The target here is a transmembrane protein from Dyella, and the sequence shown may be only one domain of it: MNMTTRKPIPRWQLWLMGSMTAVAVLYYGYQALAYGYNSLFSHDGPSHLISIGVARFDSCKYQGSFVGGSGFDCTIKNFSSDEPRAVGQTSCGGFDGNDRLIHSVDQVLDLHRAVMQPNEERVIRVYAPESSTTLVCSENGDIGSPKQLARMMGDLQKSKLVSKVDI
The starting binder is a 79-residue minibinder: EVDYDMKVKGKNARILGANAIPKDGNEYEVKLVETEDGKLYAIILRLERKEYGYEVKEAWLYEVESKEEAEKIVREVIQ

This is the structural model for those sequences.
């Protein structure tokens, strides 16, 4: 049986071609992921969330904008290791870059009469105006401005009563 | 991968946009959603503050053909 005239590719060429291909896939894959990541996280509305309380937010995912506002799915966690927390008073307010409250929005549907057990996490929807730059959320419903909170930030961090979330 | 956020008329739906709008002592939660069969709905909830959160006092559901139609309906309902 006579084999075709096709030459076998030398092993060093296969290794070189495979290595170059792998590097290119990783490089362009990284660029595509970075581009996709930036596009998915570039949104209207606030870029920062400050959450105060024993039960407080520690992450948010943008879900879209409608009628001048932005919605986020945020994870709220009871950071107490041994105390349940009634979280039904939790409130958020959107502030512009001049420390002005645009409006406050209470988070009703997922936290109504809710009691969170120690270390429990939940995802709830949080809203903010498209024109806001900072969301401020409070377990007890008392919304302080970003400027007021900045003066207390050291004490809040030492007491482990605040989370700062990039969104 | 498609994650669904809620159900509308028994079908899974994704939220395309959402807001909470204060008006005349009320708070309205509004959503634009798309069901798994591609239909769009505007959802409007009028909320009343209670001791531990909010109570839904009224709810509206409209099938719409576009985001613009949904926005128009929302503005008409909350005015």
């Amino acid at each position: 049986m006579n084999m075709t005239t096709r030459k076998p590719i030398p092993r060093w060429q296969l290794w070189l071609m495979g290595s170059m291909t792998a590097v290119a896939v990783l490089y362009y894959g990284y660029q595509a992921l970075a581009y996709g990541y930036n596009s998915l996280f570039s949104h209207d509305g606030p870029s920062h969330l400050i959450s105060i309380g024993v039960a407080r937010f520690d992450s948010c995912k943008y879900q879209g904008s409608f009628v001048g506002g932005s919605g986020f799915d945020c994870t709220i966690k009871n950071f107490s290791s041994d105390e349940p927390r009634a979280v039904g008073q939790t409130s958020c307010g959107g502030f512009d870059g001049n420390d002005r409250l645009i409006h406050s929005v209470d988070q009703v549907l997922d936290l109504h009469r809710a009691v969170m057990q120690p270390n429990e996490e939940r995802v709830i929807r949080v809203y903010a105006p498209e024109s806001s730059t900072t969301l401020v959320c409070s377990e007890n419903g008392d919304i302080g401005s970003p400027k007021q909170l900045a003066r207390m930030m050291g004490d809040l961090q030492k007491s482990k009563l605040v989370s700062k979330v990039d969104i | 991968e498609v994650d669904y956020d809620m159900k509308v008329k028994g079908k899974n739906a994704r939220i395309l946009g959402a807001n909470a709008i204060p008006k005349d002592g009320n708070e309205y939660e509004v959503k634009l959603v798309e069901t798994e069969d591609g239909k769009l709905y505007a959802i409007i909830l009028r909320l009343e503050r209670k001791e531990y959160g909010y109570e839904v006092k009224e709810a509206w559901l409209y099938e719409v053909e576009s985001k613009e139609e949904a926005e128009k309906i929302v503005r008409e309902v909350i005015q």
Every structure and every binding result below came out of a model; none of it was measured at the bench.

The first step combined two swaps on the binder's helix 1, A to M at position 70 and V to E at position 74. The sequence containing both was predicted to bind the target far more loosely, so the starting design stayed the current lead. In that design, A70 and V74 both rested on the target's F66, and V74 also touched V67. The model gave no reliable placement for the new side chains. A likely reason is that E74 put a negative charge into a nonpolar contact, though the pair was never separated.

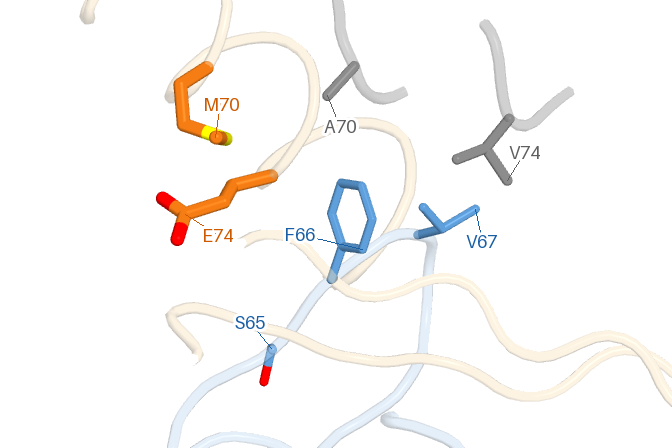
The swaps V to E at position 74 and A to M at position 70, laid onto the earlier pose near the target's S65, F66 and V67, with the old side chains gray, the new ones orange and the target blue. Throughout, dashed lines are the polar contacts of just the one model drawn; the description keeps to bonds found in a majority of the models.

The second step paired A to K at position 18, on strand 2, with E to N at position 55, on strand 5. Curator note: with both in place, the binder plausibly binds the target worse, by the model's estimate, and the current lead was kept. A18 had been sitting against the target's Y127, while E55 had no lasting contact. The variant's pose was too uncertain to read. I'd suspect the long, charged lysine that replaced a small nonpolar residue, but N55 came along with it.

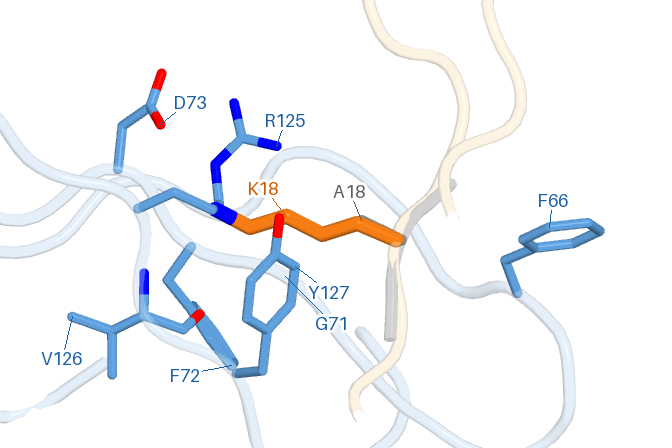
The swap A to K at position 18, laid onto the earlier pose, with the target's F66, G71, F72, D73, R125, V126 and Y127.

Step three used N to L at position 19, on strand 2, and L to F at position 32, on strand 3. This variant was built from the current lead, and toward the target it was predicted to be much the weaker binder, so it was dropped. N19's side chain had hydrogen-bonded to the target's backbone at F66 and V67 and lain against G69; L32 had covered F66. No dependable pose came back. Leucine cannot make a side-chain hydrogen bond, which probably hurt at position 19, although the step doesn't isolate it.

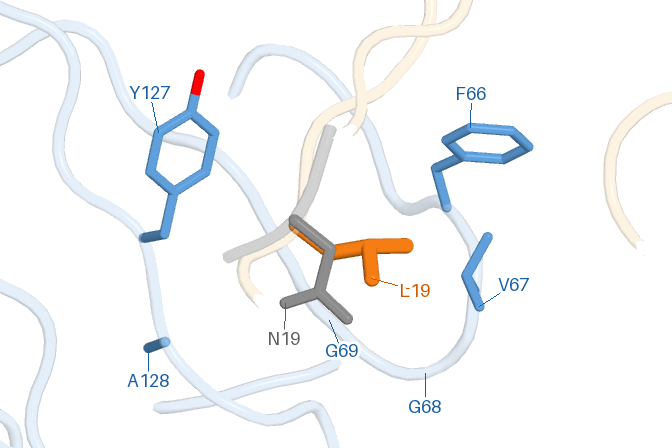
The swap N to L at position 19, laid onto the earlier pose, with the target's F66, V67, G68, G69, Y127 and A128.

Step four was E to D at position 51, in a loop, plus R to E at position 75, on helix 1. The sequence containing them was predicted to bind the target far more loosely, and the lead didn't change. E51 had used its own backbone to hydrogen-bond to the target's Q89, and R75 had only grazed V67. With no trustworthy pose for the variant, these modest contacts don't explain so large a drop.

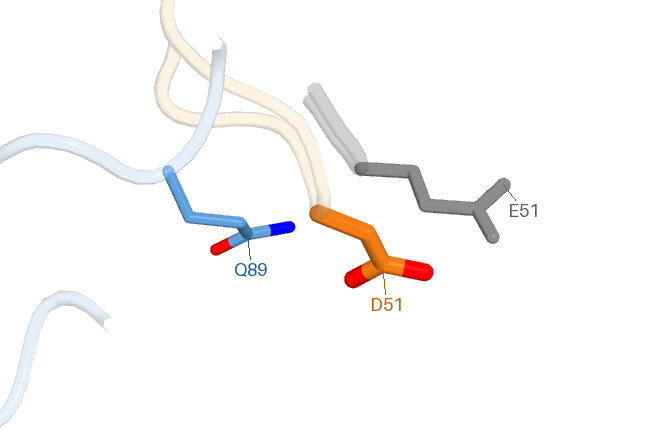
The swap E to D at position 51, laid onto the earlier pose, with the target's Q89.

Step five put E to R at position 27 together with V to A at position 30, both on strand 3. Curator note: with these in place, the binder plausibly binds the target better, according to the prediction, and this became the current lead. E27 had sat near the target's D106, negative beside negative. R27's side chain instead hydrogen-bonded to D106's backbone. A30, though smaller, still touched F66. Elsewhere, P22 gained contact with V105 and E71 with V67, D5 was no longer close to the like-charged D73, and E29 lost its hydrogen bond and packing with Y127. Relief of the charge clash is a sensible inference, but V30A was not tested apart from it.

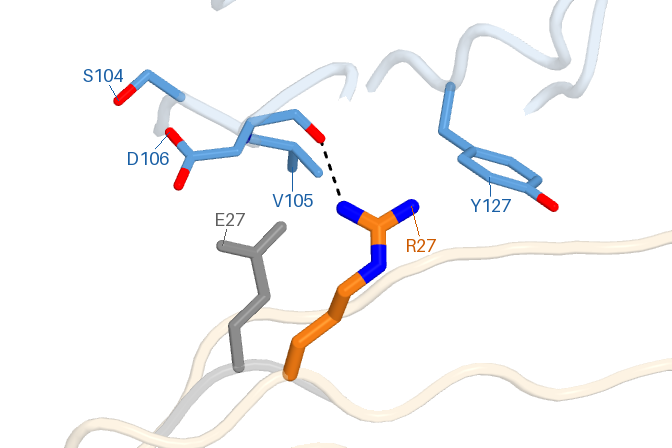
The swap E to R at position 27, with the target's S104, V105, D106 and Y127.

Step six tried Y to M at position 52, in a loop, and A to S at position 70, on helix 1. Built from the new lead, this variant was predicted to be far the weaker binder toward the target, so it was not carried forward. Y52 had lightly touched the target's L111 and H112, and A70 had rested on F66. The variant's own contacts couldn't be trusted. Serine is more polar than alanine, which may suit the F66 surface poorly, but the loss of the tyrosine ring is just as open a suspect.

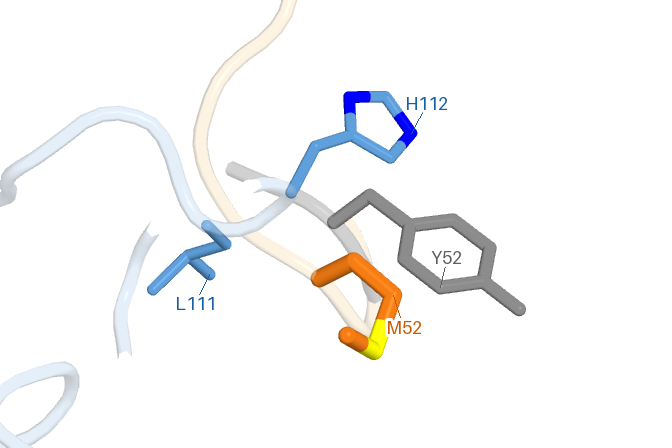
The swap Y to M at position 52, laid onto the earlier pose, with the target's L111 and H112.

Step seven made three swaps: I to Q at position 21 on strand 2, Y to Q at position 52 in the loop, and R to W at position 75 on helix 1. The sequence containing all three was predicted to bind the target far more loosely, and the lead stood. I21 had brushed the target's V67, Y52 had brushed L111 and H112, and R75 had packed against V67. No usable pose emerged. Polar glutamine is a plausible poor match for V67, but three changes at once leave the blame unassigned.

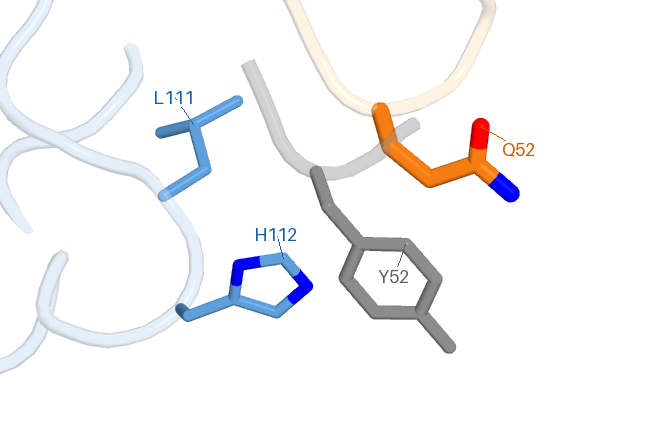
The swap Y to Q at position 52, laid onto the earlier pose, with the target's L111 and H112.

Step eight held I to F at position 15, on strand 2, and L to F at position 32, on strand 3. Curator note: with both in place, the binder plausibly binds the target much worse, again as a prediction, and the current lead remained. I15 had no steady contact with the target, and L32 sat on F66. The new rings could not be placed with confidence. Both swaps kept a nonpolar side chain, so the known contacts don't account for the result; the extra bulk at position 15 is only a guess.

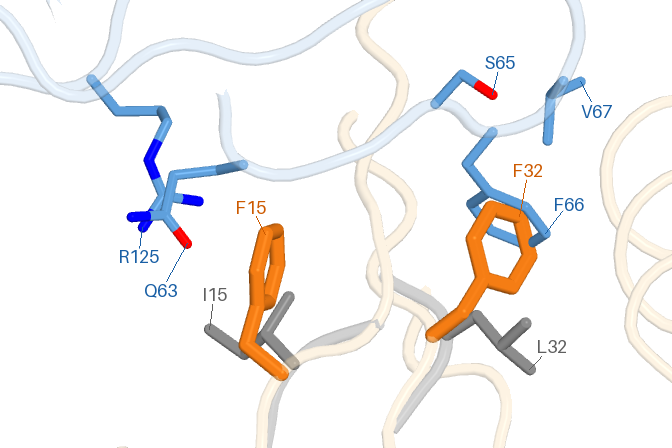
The swaps I to F at position 15 and L to F at position 32, laid onto the earlier pose, with the target's Q63, S65, F66, V67 and R125.

Step nine combined E to K at position 29, on strand 3, with R to F at position 75, on helix 1. The variant came from the current lead, and toward the target it was predicted to be the weaker binder by a wide margin, so it was set aside. E29 had no lasting contact in this lead, while R75 lay against the target's V67. The pose was again unreliable. A phenylalanine beside V67 sounds reasonable on paper, so the contacts give no clear reason for the failure.

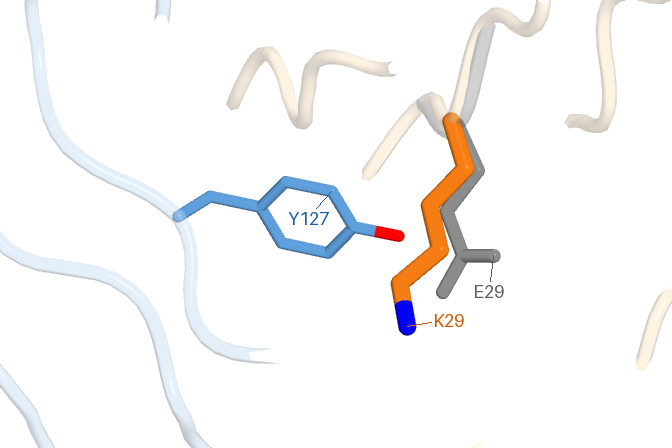
The swap E to K at position 29, laid onto the earlier pose, with the target's Y127.

Step ten paired A to S at position 18, on strand 2, with L to F at position 32, on strand 3. The sequence containing them was predicted to bind the target far more tightly and became the current lead. A18 had rested on the target's Y127; S18 gave hydrogen bonds to Q63 and R125 instead. F32 kept the contact with F66 that L32 had made. I15 also gained a backbone hydrogen bond to Q63 and packed against it, and Y54 gained a backbone-to-backbone bond with L109. Serine's small hydroxyl plausibly suits those polar neighbors, but the credit belongs to the pair.

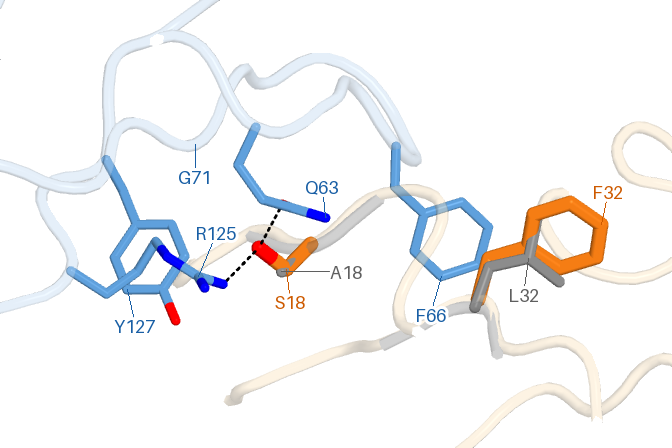
The swaps A to S at position 18 and L to F at position 32, with the target's Q63, F66, G71, R125 and Y127.

Step eleven made I to A at position 43 and R to K at position 49, both on strand 4, and V to A at position 74, on helix 1. Curator note: with all three in place, the binder plausibly binds the target better, as computed, and it took over as the current lead. Position 43 had no steady target contact before or after. K49 kept R49's salt bridge with the target's D106, and A74 still met F66 and V67. The contacts were essentially preserved, so they don't explain the gain.

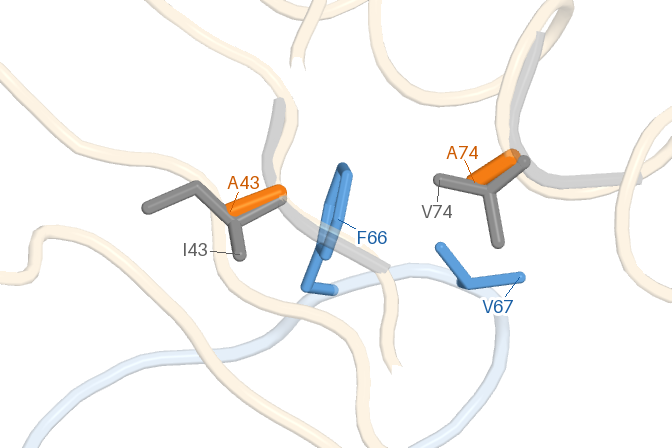
The swaps V to A at position 74 and I to A at position 43, with the old binder laid onto the new pose and the target's F66 and V67.

Step twelve changed G to L at position 17 and A to I at position 20, on strand 2, and F to I at position 32, on strand 3. Built from the current lead, this variant was predicted to be far the weaker binder toward the target, and it was dropped. The pose shifted. L17 still only skimmed Q63, G64 and S65, losing G17's slight touch on F66. I20 kept just a trace of A20's packing on Y127, while I32 stayed on F66. I21 picked up V67, but I15's backbone bond to Q63, S18's bond to R125 and Y52's backbone pairing with L111 all disappeared. Added bulk on strand 2 may have caused the shift.

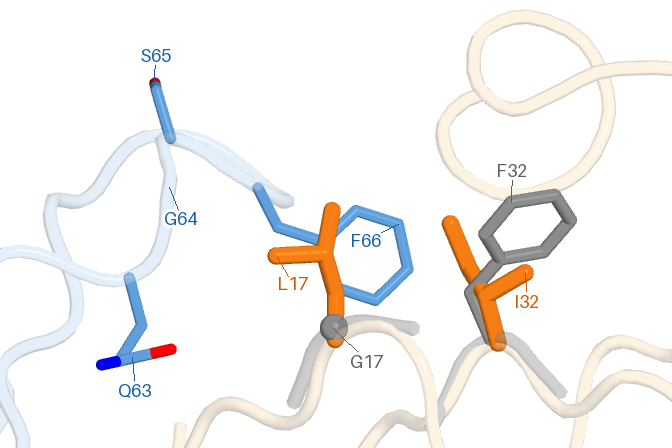
The swaps G to L at position 17 and F to I at position 32, with the old binder laid onto the new pose and the target's Q63, G64, S65 and F66.

Step thirteen joined S to T at position 18 and N to F at position 19, on strand 2, with R to T at position 27, on strand 3. The sequence containing them was predicted to bind the target far more loosely, leaving the lead in place. S18 had bonded to Q63 and R125 and paired backbone-to-backbone with G64 and G71. N19 had held the backbone of F66 and V67, and R27 that of D106 while lying on L109. No solid pose replaced these. Phenylalanine, like leucine before it, cannot supply N19's side-chain hydrogen bonds, but the other two swaps may have contributed.

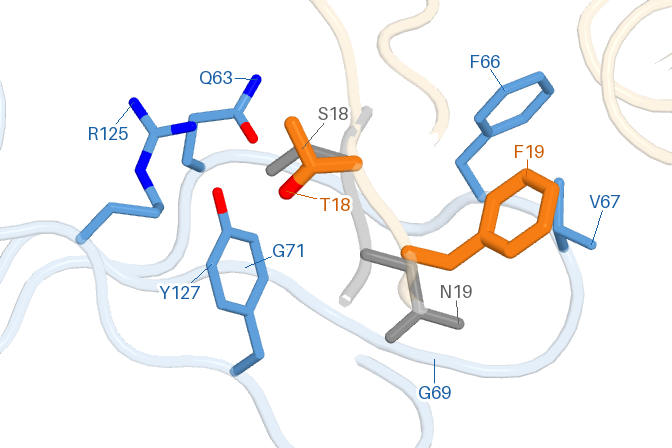
The swaps S to T at position 18 and N to F at position 19, laid onto the earlier pose, with the target's Q63, F66, V67, G69, G71, R125 and Y127.

Step fourteen took D to V at position 3, in a loop, with I to W at position 15 and A to S at position 20, on strand 2. Curator note: with these in place, the binder plausibly binds the target much worse, on the model's reckoning, and the lead was retained. D3 had no steady contact. I15 had packed on the target's Q63 and bonded to it through its backbone, and A20 had rested on Y127. The new arrangement was unresolved. Tryptophan's size at position 15 is a fair suspect, not a proven one.

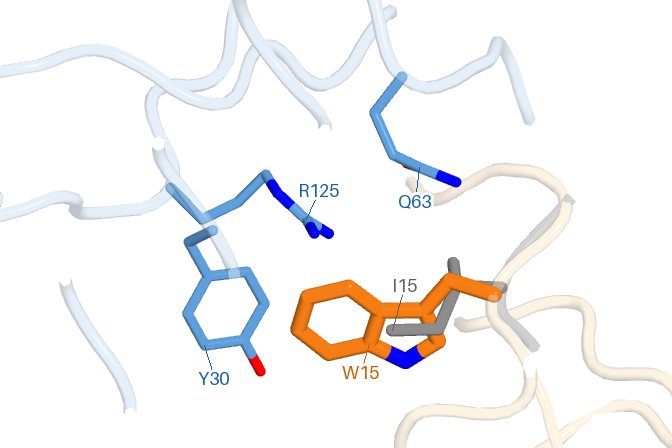
The swap I to W at position 15, laid onto the earlier pose, with the target's Y30, Q63 and R125.

Step fifteen was R to N at position 27 plus F to Y at position 32, both on strand 3. Made from the current lead, the variant was predicted to be much the weaker binder toward the target, so it went no further. N27 had no steady contact, losing R27's hydrogen bond to D106's backbone and its packing on L109. Y32 stayed on F66. Y52's backbone bond to L111 and A74's contact with V67 also vanished, and D5 again sat near like-charged D73. A20 reaching V105 and E29 bonding to Y127 didn't make up for it. Asparagine is shorter and uncharged, which probably explains the lost contacts at position 27.

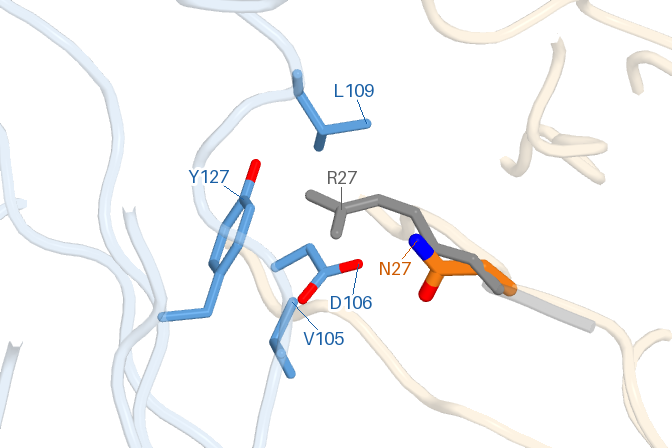
The swap R to N at position 27, with the target's V105, D106, L109 and Y127.

Step sixteen combined G to F at position 17 and S to A at position 18, on strand 2, with E to W at position 29, on strand 3. The sequence containing them was predicted to bind the target far more loosely, and the lead held. F17 did pack onto Q63, G64 and F66, but the pose moved. A18 returned to Y127 without S18's hydrogen bonds, and W29 merely skimmed D106. I15's bond to Q63, N19's to F66 and A20's contact with Y127 were lost. L16's new backbone bond to R125, R27's salt bridge with D106 and K67's contact with F66 were not enough. Losing the serine hydroxyl likely mattered, alongside the added bulk.

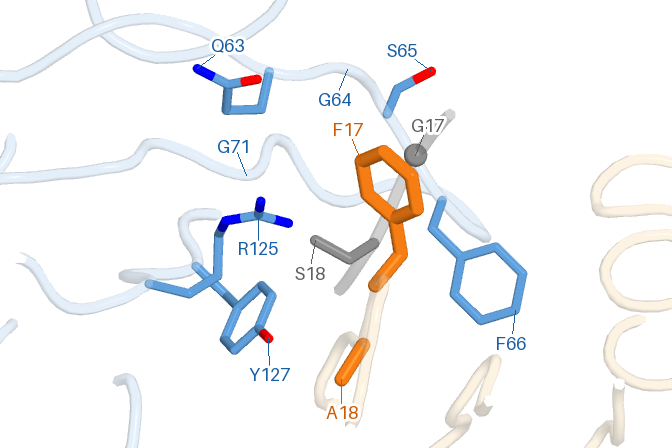
The swaps S to A at position 18 and G to F at position 17, with the target's Q63, G64, S65, F66, G71, R125 and Y127.

Step seventeen made L to A at position 16 and P to R at position 22, on strand 2, and F to L at position 32, on strand 3. Curator note: with all three in place, the binder plausibly binds the target much worse, in the model's view, and the lead was unchanged. L16 had lightly touched Q63, G64 and S65, P22 had sat against H103, and F32 had covered F66. The variant had no pose worth interpreting. Swapping nonpolar proline for a charged arginine beside H103 may have been costly, but nothing here isolates it.

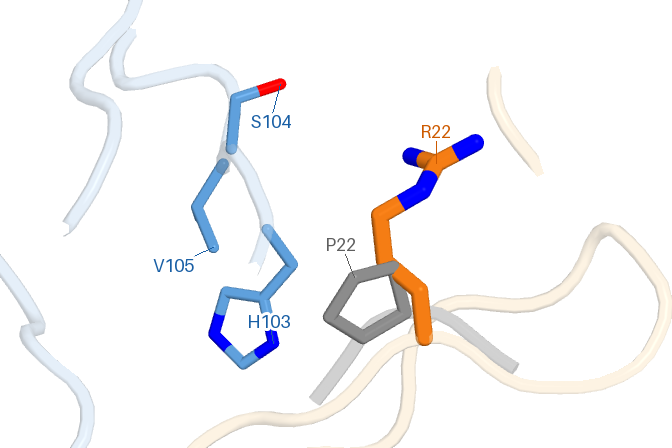
The swap P to R at position 22, laid onto the earlier pose, with the target's H103, S104 and V105.

Step eighteen brought back two starting residues together, S to A at position 18 and F to L at position 32. The variant was built from the current lead, and toward the target it was predicted to be by far the weaker binder, so it was rejected. A18 packed on Y127 again but lost S18's bonds to Q63, R125, G64 and G71. L32 still covered F66. The backbone bonds from I15 to Q63, Y52 to L111 and Y54 to L109 went too. The missing hydroxyl fits this loss, though F32 may also have mattered.

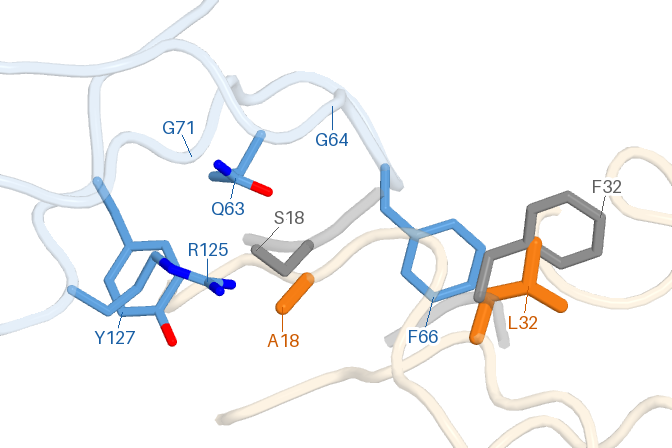
The swaps S to A at position 18 and F to L at position 32, with the target's Q63, G64, F66, G71, R125 and Y127.

The best design overall was therefore the one from step eleven, predicted to bind far better than the start: EVDYDMKVKGKNARILGSNAIPKDGNRYEAKFVETEDGKLYAAILRLEKKEYGYEVKEAWLYEVESKEEAEKIAREVIQ

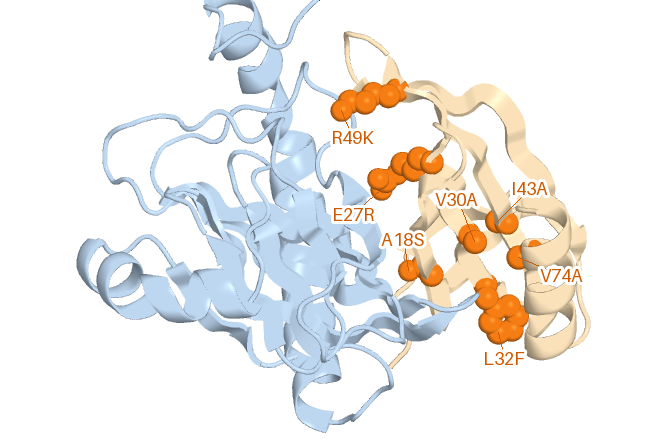
The whole complex, with the target pale blue, the binder pale orange and the side chains that differ from the start shown as orange spheres.

So what does this target seem to want? The predictions favor a small hydroxyl at position 18, facing Q63 and R125; lysine, alanine and threonine all did worse there, always with other swaps alongside. They favor N19, whose side chain holds the backbone of F66 and V67, over leucine or phenylalanine. Near D106 they favor positive charge: arginine at 27 and lysine or arginine at 49, with Y54 also bonding to D106. Avoid an acid at 27, and expect shorter, uncharged residues to lose contact.

Around F66 and V67, the favored surface is nonpolar and fairly compact: A30, F32, A70 and A74. F32 is a qualified choice, since it failed in two early pairs and won only alongside S18. Keep acid away from 74, and leave R75 alone, since glutamate, tryptophan and phenylalanine all came out worse in combinations. On strand 2, G17, A20 and I15 had no successful replacement, and bulk is the common suspect at 17 and 15. P22 against H103 and Y52 by L111 also look worth keeping. K67 and E71, which bond to the backbone of S65 and V67, were never varied, so their importance is still an open question.